# Substitutions in a nanobody directed at a Planctomycetota protein

The target is a gamma-butyrobetaine hydroxylase-like N-terminal domain-containing protein from a Planctomycetota bacterium, or possibly one domain of it. The binder is a 122-residue nanobody (VHH).

Target sequence: MIEPVRMTQPSPELLLLTWKDGMESLHRGCELRRKCPCAGCIDEFTGAPILDPSTVPDDIQIRKIEVVGRYALRFLFSDGHDTGLFTFKFLRELAVKAQGQD

Starting binder sequence: QVQLQESGGGLVQAGGSLRLSCAASGNISGIIVTGWYRQAPGKEREFVASILRDGRTYYADSVKGRFTISRDNAKNTVYLQMNSLKPEDTAVYYCAVALGELRGGTNGYDYWGQGTQVTVSS

A model of the two together, with the target as the first chain:
């Protein structure tokens, strides 16, 4: 399983991950917040988005990062939101998709 | 272990310039980000600028166009050139470095300097 080996914030609005295979991915806090998979942001029954992404400011900050088990990160965002569990698989999928959509 | 020493702070008139230095020593080969933060009395510490190992730089909106972060690898020193200084730039400026160890669960910088005072008078 591909997993991150390093994590840092170049700025409060950014997350830099280095993956075991050498890939680096730069994630904007606003993009992570807009794709938060928690029950307040995604309807658990239908899978439809609950969160209106336009309500997330472009400069939202990641205030705290917690490593959960060996498989995920939890973020505290500057809007107070901290309920999403961002699996390494999910983060890797986001990173690959962003590089392909250049 | 990494030791950081800031220098270059002082008193300057509004519109003036200062250059801060952050010299790093110890086990520095693992540093992936070096950054500058500042803290004014009664306020939380805030991001100013950072430089990555690969040379990319990032700035807080409040300093873009006025401050420049740079690195001299031969001296293991990161600089913050601060131009067009304003009274609201008055703060203690801290240098910090990140090694980015995932297993520690940290979301910030691993080592911090002692800070250097910058005072901008009107």
């Amino acid at each position: 399983m591909i997993e991150p080996v390093r994590m840092t914030q170049p700025s409060p609005e950014l997350l830099l991950l280095t993956w075991k295979d050498g890939m680096e991915s730069l994630h904007r806090g606003c993009e992570l917040r807009r794709k938060c998979p928690c029950a307040g942001c995604i309807d658990e029954f239908t899978g439809a988005p609950i969160l209106d992404p336009s309500t997330v400011p472009d400069d939202i900050q990641i205030r705290k990062i917690e490593v959960v088990g060996r498989y995920a990160l939890r973020f505290l965002f500057s809007d107070g939101h901290d309920t999403g569990l961002f699996t390494f698989k999910f983060l890797r999928e986001l990173a690959v998709k962003a590089q392909g959509q250049d | 272990q990494v030791q950081l020493q800031e220098s270059g702070g002082g008193l300057v008139q509004a519109g003036g310039s200062l250059r801060l230095s952050c010299a790093a020593s110890g086990n520095i080969s693992g540093i992936i980000v070096t950054g500058w933060y500042r803290q004014a009395p009664g306020k939380e510490r805030e991001f100013v600028a950072s430089i990555l190992r690969d040379g990319r730089t990032y700035y807080a909106d409040s300093v873009k166009g006025r401050f420049t972060i740079s690195r001299d690898n031969a001296k293991n020193t990161v600089y913050l050139q601060m131009n067009s200084l304003k009274p609201e730039d008055t703060a203690v400026y801290y240098c910090a470095v990140a090694l980015g160890e995932l297993r520690g669960g940290t979301n910030g910088y691993d080592y911090w300097g002692q800070g250097t005072q910058v005072t901008v008078s009107s």

The site centers on a target strand carrying R6, M7 and T8 and the following loop at P10, S11 and P12, with L14 and E24 on nearby strands. Numbering is sequential along each chain and follows no antibody scheme. All structures and binding outcomes are computed predictions, not measurements.

## 1. Y58D and L102A

Binder Y58 in CDR2 rests against target P10 and L14, and L102 in CDR3 against target P4 and M7. For binding to the target, Y58D with L102A is predicted to be detrimental, so the starting design is retained.

The pose shifts. D58 hydrogen-bonds to target S11 and still meets L14, but leaves P10 and lies near the like-charged target E13. A102 only grazes target V5. Lost hydrophobic packing is a likely cause, although neither substitution is isolated.

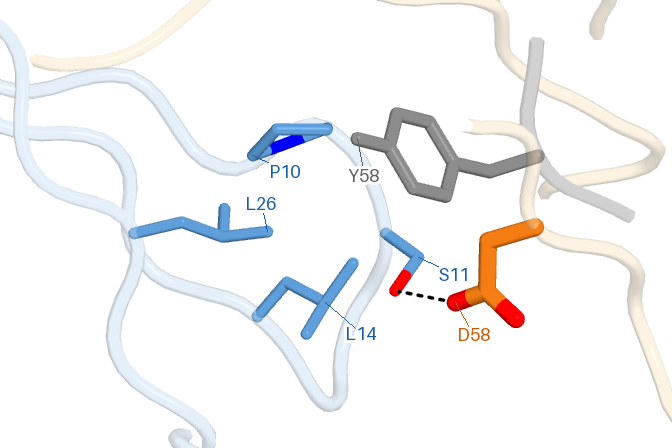
Y58D beside target P10, S11, L14 and L26, with the old side chain gray, the new one orange and target residues blue. Throughout, dashed lines are the polar contacts of just the one model drawn; the discussion ignores those that don't recur across predictions.

## 2. L52M

Binder L52 in CDR2 lies against target P10. Once L52M is made, the binder is expected to grip the target about as tightly as the best design so far, and leucine stays.

M52 keeps the P10 contact and reaches target L16, while binder V33 leaves target T8 and binder L99 loses its backbone hydrogen bond to target R6. A flexible hydrophobic chain appears to fit without net benefit.

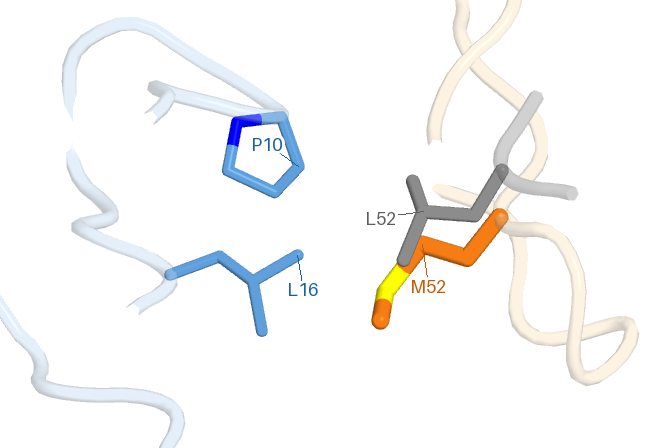
L52M with target P10 and L16.

## 3. G30S

Binder G30 in CDR1 makes only marginal contact with target R6. The G30S substitution leaves predicted affinity about the same and is not carried forward.

S30 has no persistent partner, and the backbone hydrogen bond from binder L99 to target R6 disappears. The position is probably too peripheral for a small polar group to matter.

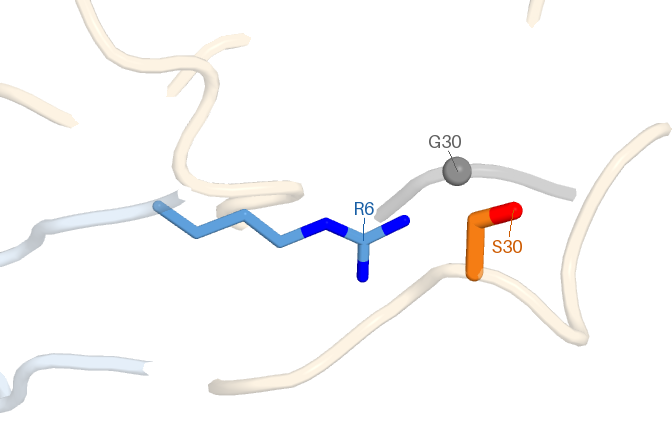
G30S near target R6.

## 4. L52I and Y58D

Binder L52 and Y58 both contact target P10, and Y58 also covers L14. The binder bearing L52I and Y58D is predicted to engage the target less tightly than the best design so far, and both are dropped.

I52 touches target P10 and L26. D58 again trades P10 for a hydrogen bond to S11, and binder F47 also leaves P10. A new salt bridge between binder R53 and target E24 does not compensate. Both variants containing Y58D fare worse, suggesting that a short, charged side chain is a poor replacement for the ring on this nonpolar patch.

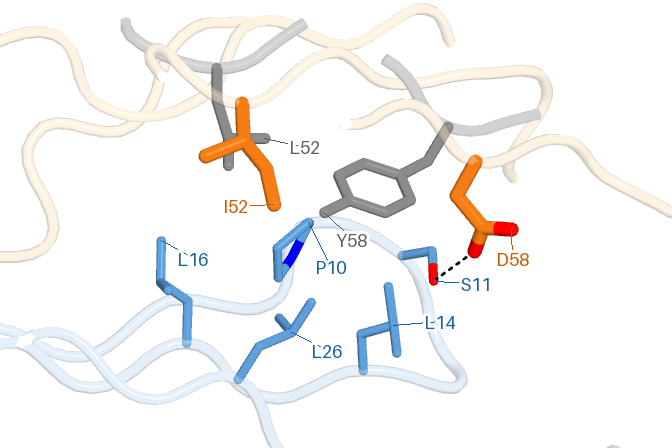
Y58D and L52I with target P10, S11, L14, L16 and L26.

## 5. L52F

This variant replaces binder L52, which sits on target P10, with an aromatic residue. For binding, L52F is predicted to be strongly detrimental and is discarded.

F52 contacts target P10 and L16, as methionine does, but binder F47 loses P10. The L99 backbone bond to target R6 also goes, though that loss is tolerated in other variants. The contacts do not explain so large a drop; a rigid ring may fit poorly where a flexible chain can adapt.

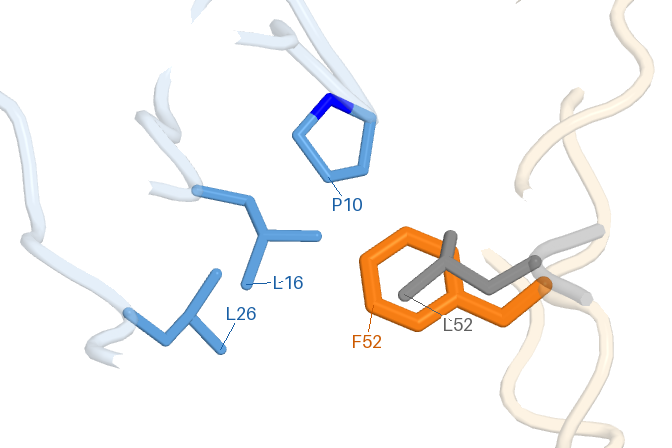
L52F with target P10, L16 and L26.

## 6. G30N

Asparagine replaces binder G30, at the fringe of target R6. With G30N in place, the modelled grip is about as tight as that of the starting design, which remains the best design so far.

N30 still only brushes R6, and binder L102 adds contact with target V67. As with serine, the side chain seems to find little to interact with.

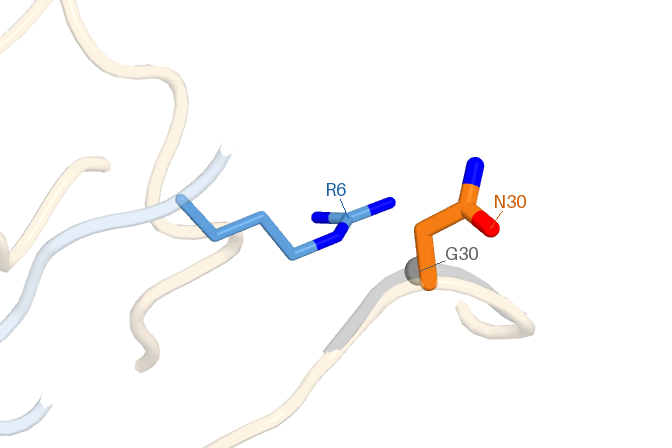
G30N near target R6.

## 7. A98S

Binder A98 in CDR3 lies just within reach of target T8. The A98S substitution boosts predicted affinity, and this variant becomes the best design so far.

S98 forms a hydrogen bond to T8, with no other contact changes. The added hydroxyl probably gives the threonine a polar partner while taking up little extra room.

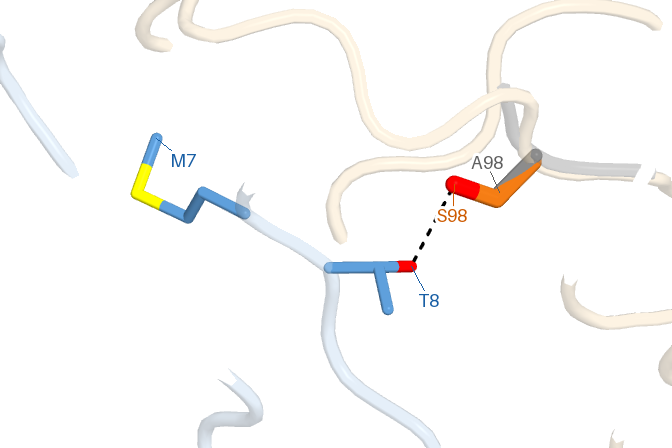
A98S with target M7 and T8.

## 8. L99D and G100W

In the best design so far, binder L99 lightly touches target R6, and G100 makes a backbone-to-backbone hydrogen bond with target M7. The binder bearing L99D and G100W is predicted to engage the target less tightly, so neither is kept.

D99 forms a salt bridge with R6, and binder L102 gains packing and a backbone hydrogen bond with target V5. W100 leans on M7 but lacks the glycine's backbone bond. That loss may outweigh the gains, although the aspartate could also contribute to the decline.

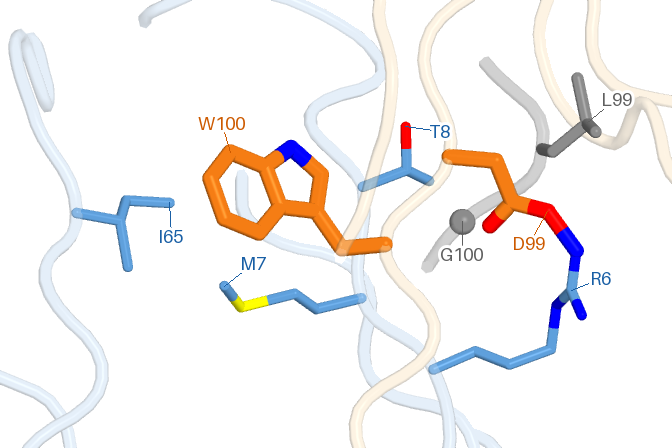
G100W and L99D with target R6, M7, T8 and I65.

## 9. R56A and N107H

Binder R56 in CDR2 forms a salt bridge with target E24, while N107 in CDR3 skims target Q9 and R63. For binding, R56A with N107H is computed to be detrimental, and the pair is set aside.

A56 has no lasting target contact. H107 settles against target I65 and hydrogen-bonds to its backbone. The likeliest reading is that these additions do not repay the lost charge pair.

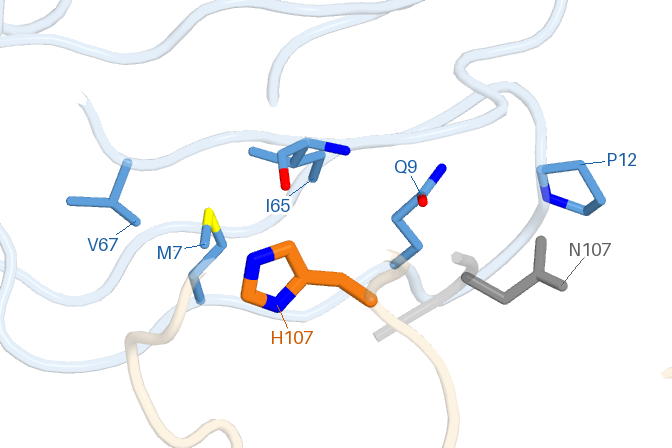
N107H with target M7, Q9, P12, I65 and V67.

## 10. I32N

Binder I32 in CDR1 contacts target T8. Once I32N is made, the binder is expected to hold the target about as tightly as the best design so far, which is unchanged.

N32 lies against target R6 instead of T8. The exchange appears even, suggesting that this position does not require a hydrophobic side chain.

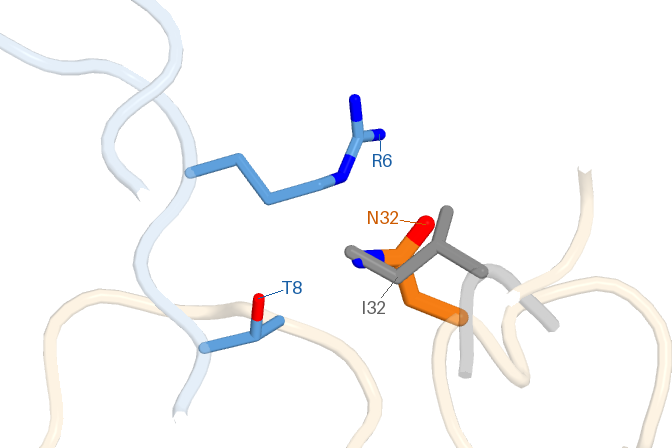
I32N with target R6 and T8.

## 11. Y58R and G105H

Binder Y58 covers target P10 and L14, and the backbone of G105 in CDR3 hydrogen-bonds to that of target I65. Together, Y58R and G105H severely compromise predicted affinity and are not adopted.

R58 contacts target S11 and L14 but not P10. H105 meets target E66, and the backbone bond with I65 passes to binder T106. The salt bridge between binder R56 and target E24 is lost. That loss and the missing ring on P10 are plausible causes, but the share of each substitution is unknown.

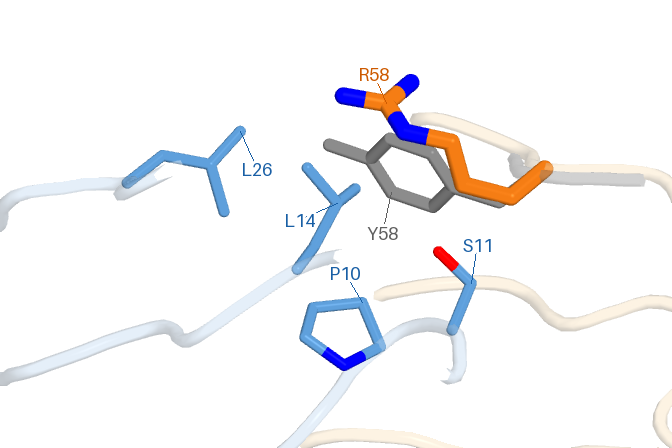
Y58R with target P10, S11, L14 and L26.

## 12. S50W and T106E

Binder S50 in CDR2 hydrogen-bonds to the backbone of target P10, and T106 in CDR3 has slight contact with target R63 and K64. The binder bearing S50W and T106E is predicted to engage the target far less tightly than the best design so far and is discarded.

No reliable pose emerges, so new contacts cannot be assigned. Tryptophan may be too large for the space serine occupies against the target loop, although an effect of T106E cannot be excluded.

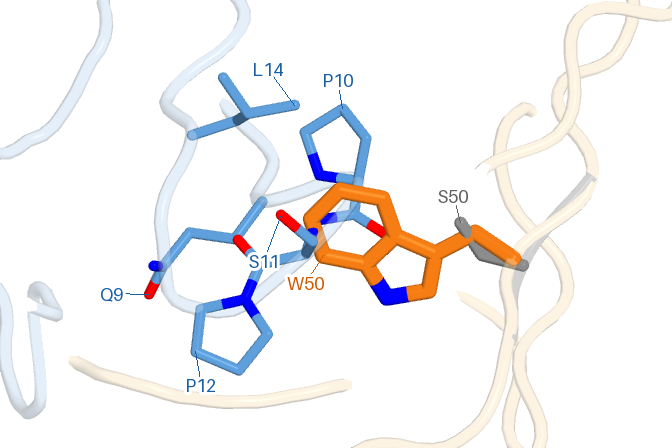
S50W laid onto the earlier design's pose, with target Q9, P10, S11, P12 and L14.

## 13. R56S and S98K

Binder R56 pairs with target E24, and S98 hydrogen-bonds to target T8. For binding, R56S with S98K is predicted to be highly detrimental, and neither is retained.

The binder cannot be placed on the target with confidence. Serine cannot supply the charge that pairs with E24, and a long lysine probably crowds the space beside T8. Either or both could be responsible.

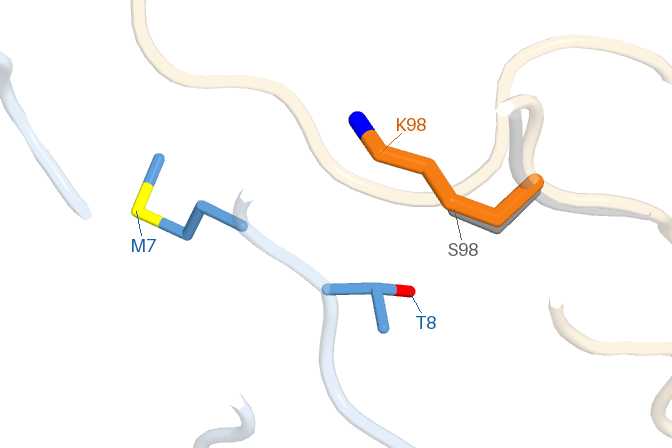
S98K laid onto the earlier design's pose, with target M7 and T8.

## 14. I32E and Y109L

Binder I32 touches target T8, and Y109 in CDR3 hydrogen-bonds to the backbone of target Q9. Once I32E and Y109L are made, the binder is expected to grip the target more tightly than the best design so far. Both are carried forward alongside A98S.

E32 lies along target R6 and forms a salt bridge with it, while binder E44 in the framework gains a salt bridge with target R63. L109 has no stable target contact, and the S98 hydrogen bond to T8 is lost. Charge complementarity probably outweighs the lost hydrogen bonds. This fits the neutral result for uncharged asparagine at position 32, but neither substitution is tested alone.

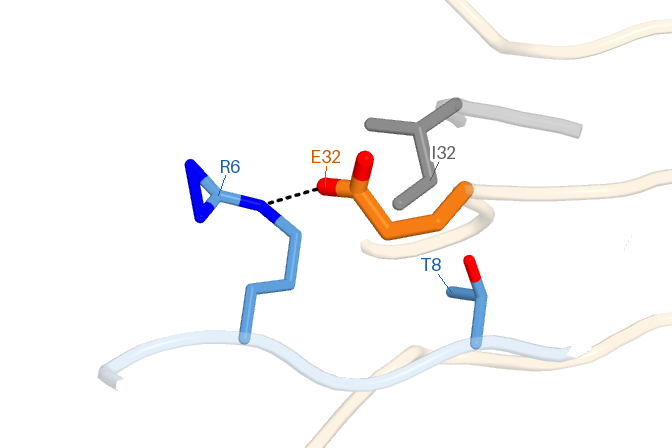
I32E with target R6 and T8.

## 15. E32R and S50L

Binder E32 pairs with target R6, and S50 bonds to the backbone of target P10. The E32R and S50L substitutions sharply reduce predicted affinity and are dropped.

The pose is too uncertain to interpret. On chemical grounds, R32 would face the like charge of R6, and L50 would add bulk while removing the bonding hydroxyl. Both variants that enlarge S50 fare much worse, though each carries another substitution.

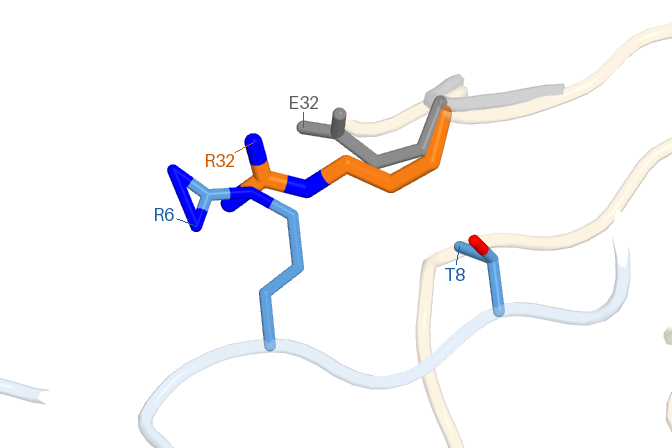
E32R laid onto the earlier design's pose, with target R6 and T8.

## 16. T106W and N107M

Binder T106 grazes target K64, and N107 now has no consistent partner. The binder bearing T106W and N107M is modelled as engaging the target less tightly than the best design so far, so both original residues stay.

W106 rests on K64, while M107 contacts target M7 and makes a backbone hydrogen bond with target I65. Binder L102 also reaches target V5. These added contacts do not explain the decline.

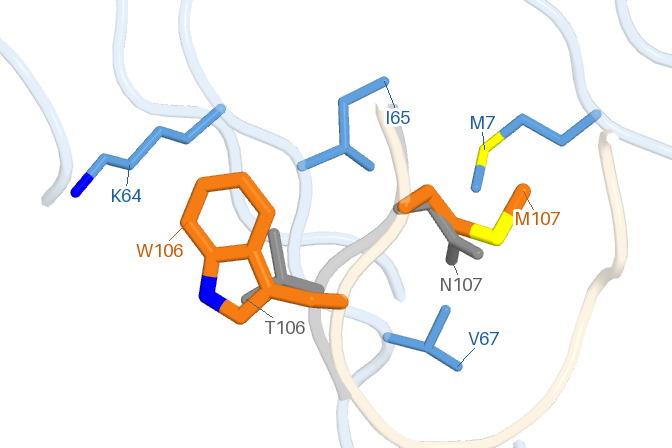
N107M and T106W with target M7, K64, I65 and V67.

## 17. G100V

Binder G100 shares a backbone hydrogen bond with target M7. For binding, G100V is predicted to be detrimental, and glycine is retained.

V100 presses against target R6, the bond with M7 disappears, and binder E32 loses its packing against R6. Tryptophan here lacks the same backbone bond, so having no side chain probably lets CDR3 approach the target strand in a suitable geometry.

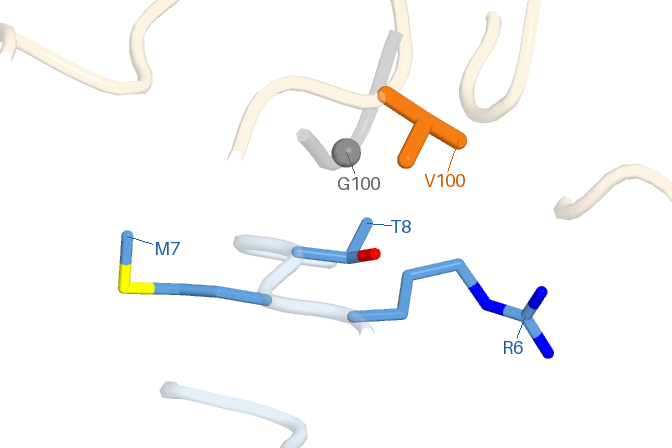
G100V with target R6, M7 and T8.

## 18. N107Y

Tyrosine replaces binder N107, which makes no sustained target contact. After N107Y, the expected grip is about as tight as that of the best design so far, and the substitution is not kept.

Y107 contacts target P12, I62 and R63, hydrogen-bonds to Q61 and pairs its backbone with that of R63. The contacts leave the lack of improvement unexplained; rearranging the loop may carry an offsetting cost.

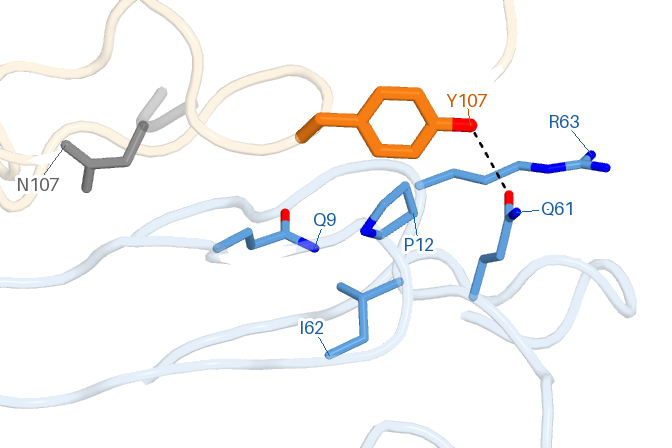
N107Y with target Q9, P12, Q61, I62 and R63, the old binder laid onto the new pose.

## 19. R103M

Binder R103 in CDR3 makes glancing contact with target V67. The R103M substitution spares predicted affinity without improving it and is not adopted.

M103 finds no steady partner, suggesting that this side chain contributes little to the interface.

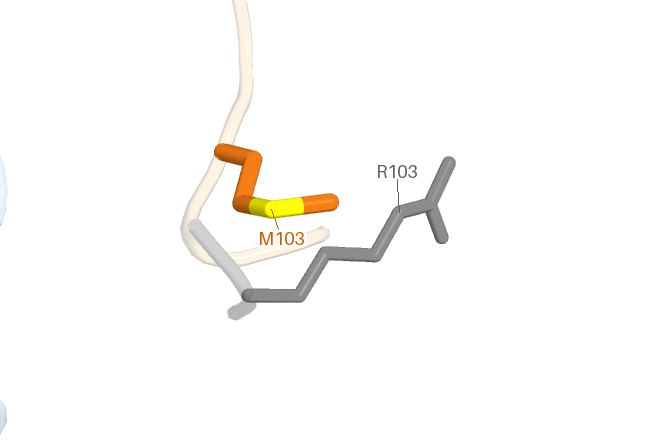
R103M, with the old binder laid onto the new pose and no target residue close enough to draw.

## Final design and what the target favors

The best design overall is variant 14, which carries I32E, A98S and Y109L. It is predicted to bind far better than the starting design, and its interface is modelled with confidence.

Final binder sequence: QVQLQESGGGLVQAGGSLRLSCAASGNISGIEVTGWYRQAPGKEREFVASILRDGRTYYADSVKGRFTISRDNAKNTVYLQMNSLKPEDTAVYYCAVSLGELRGGTNGLDYWGQGTQVTVSS

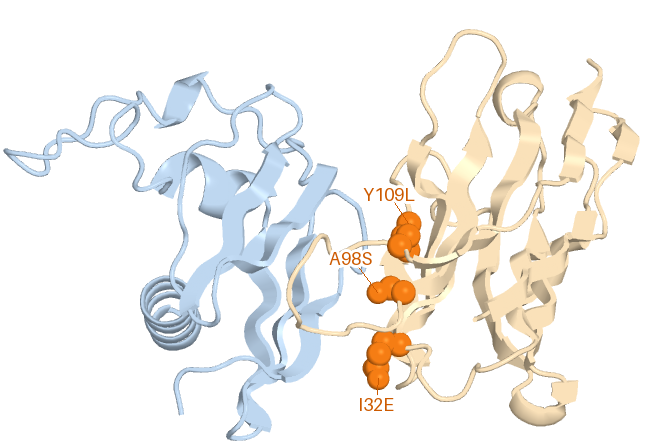
The final complex, with the target pale blue, the binder pale orange and side chains that differ from the start as orange spheres.

The predictions favor a nonpolar surface around target P10. Binder Y58 supplies an aromatic ring over P10 and L14, F47 covers target S11 and P12, and position 52 suits leucine or methionine but not phenylalanine. Binder V33 on target T8 and L102 on target P4, M7 and F88 extend this packing.

Small residues are favored where the chains come close: glycine at binder position 100 for backbone pairing with target M7, and probably serine at 50 for the P10 backbone. Serine is also preferred to alanine at 98, although its bond to target T8 is absent from the final model. Around this core, the predictions favor opposite charges, with binder E32 facing target R6, binder E44 facing target R63 and binder R56 facing target E24.

The changes to avoid are added bulk at binder positions 50, 98 or 100, a charged replacement for Y58, removal of R56 and a positive charge at 32, though most of this evidence comes from paired substitutions. The changes tried at 30 and 103 make little difference, and extra contacts from 106 and 107 bring no predicted gain.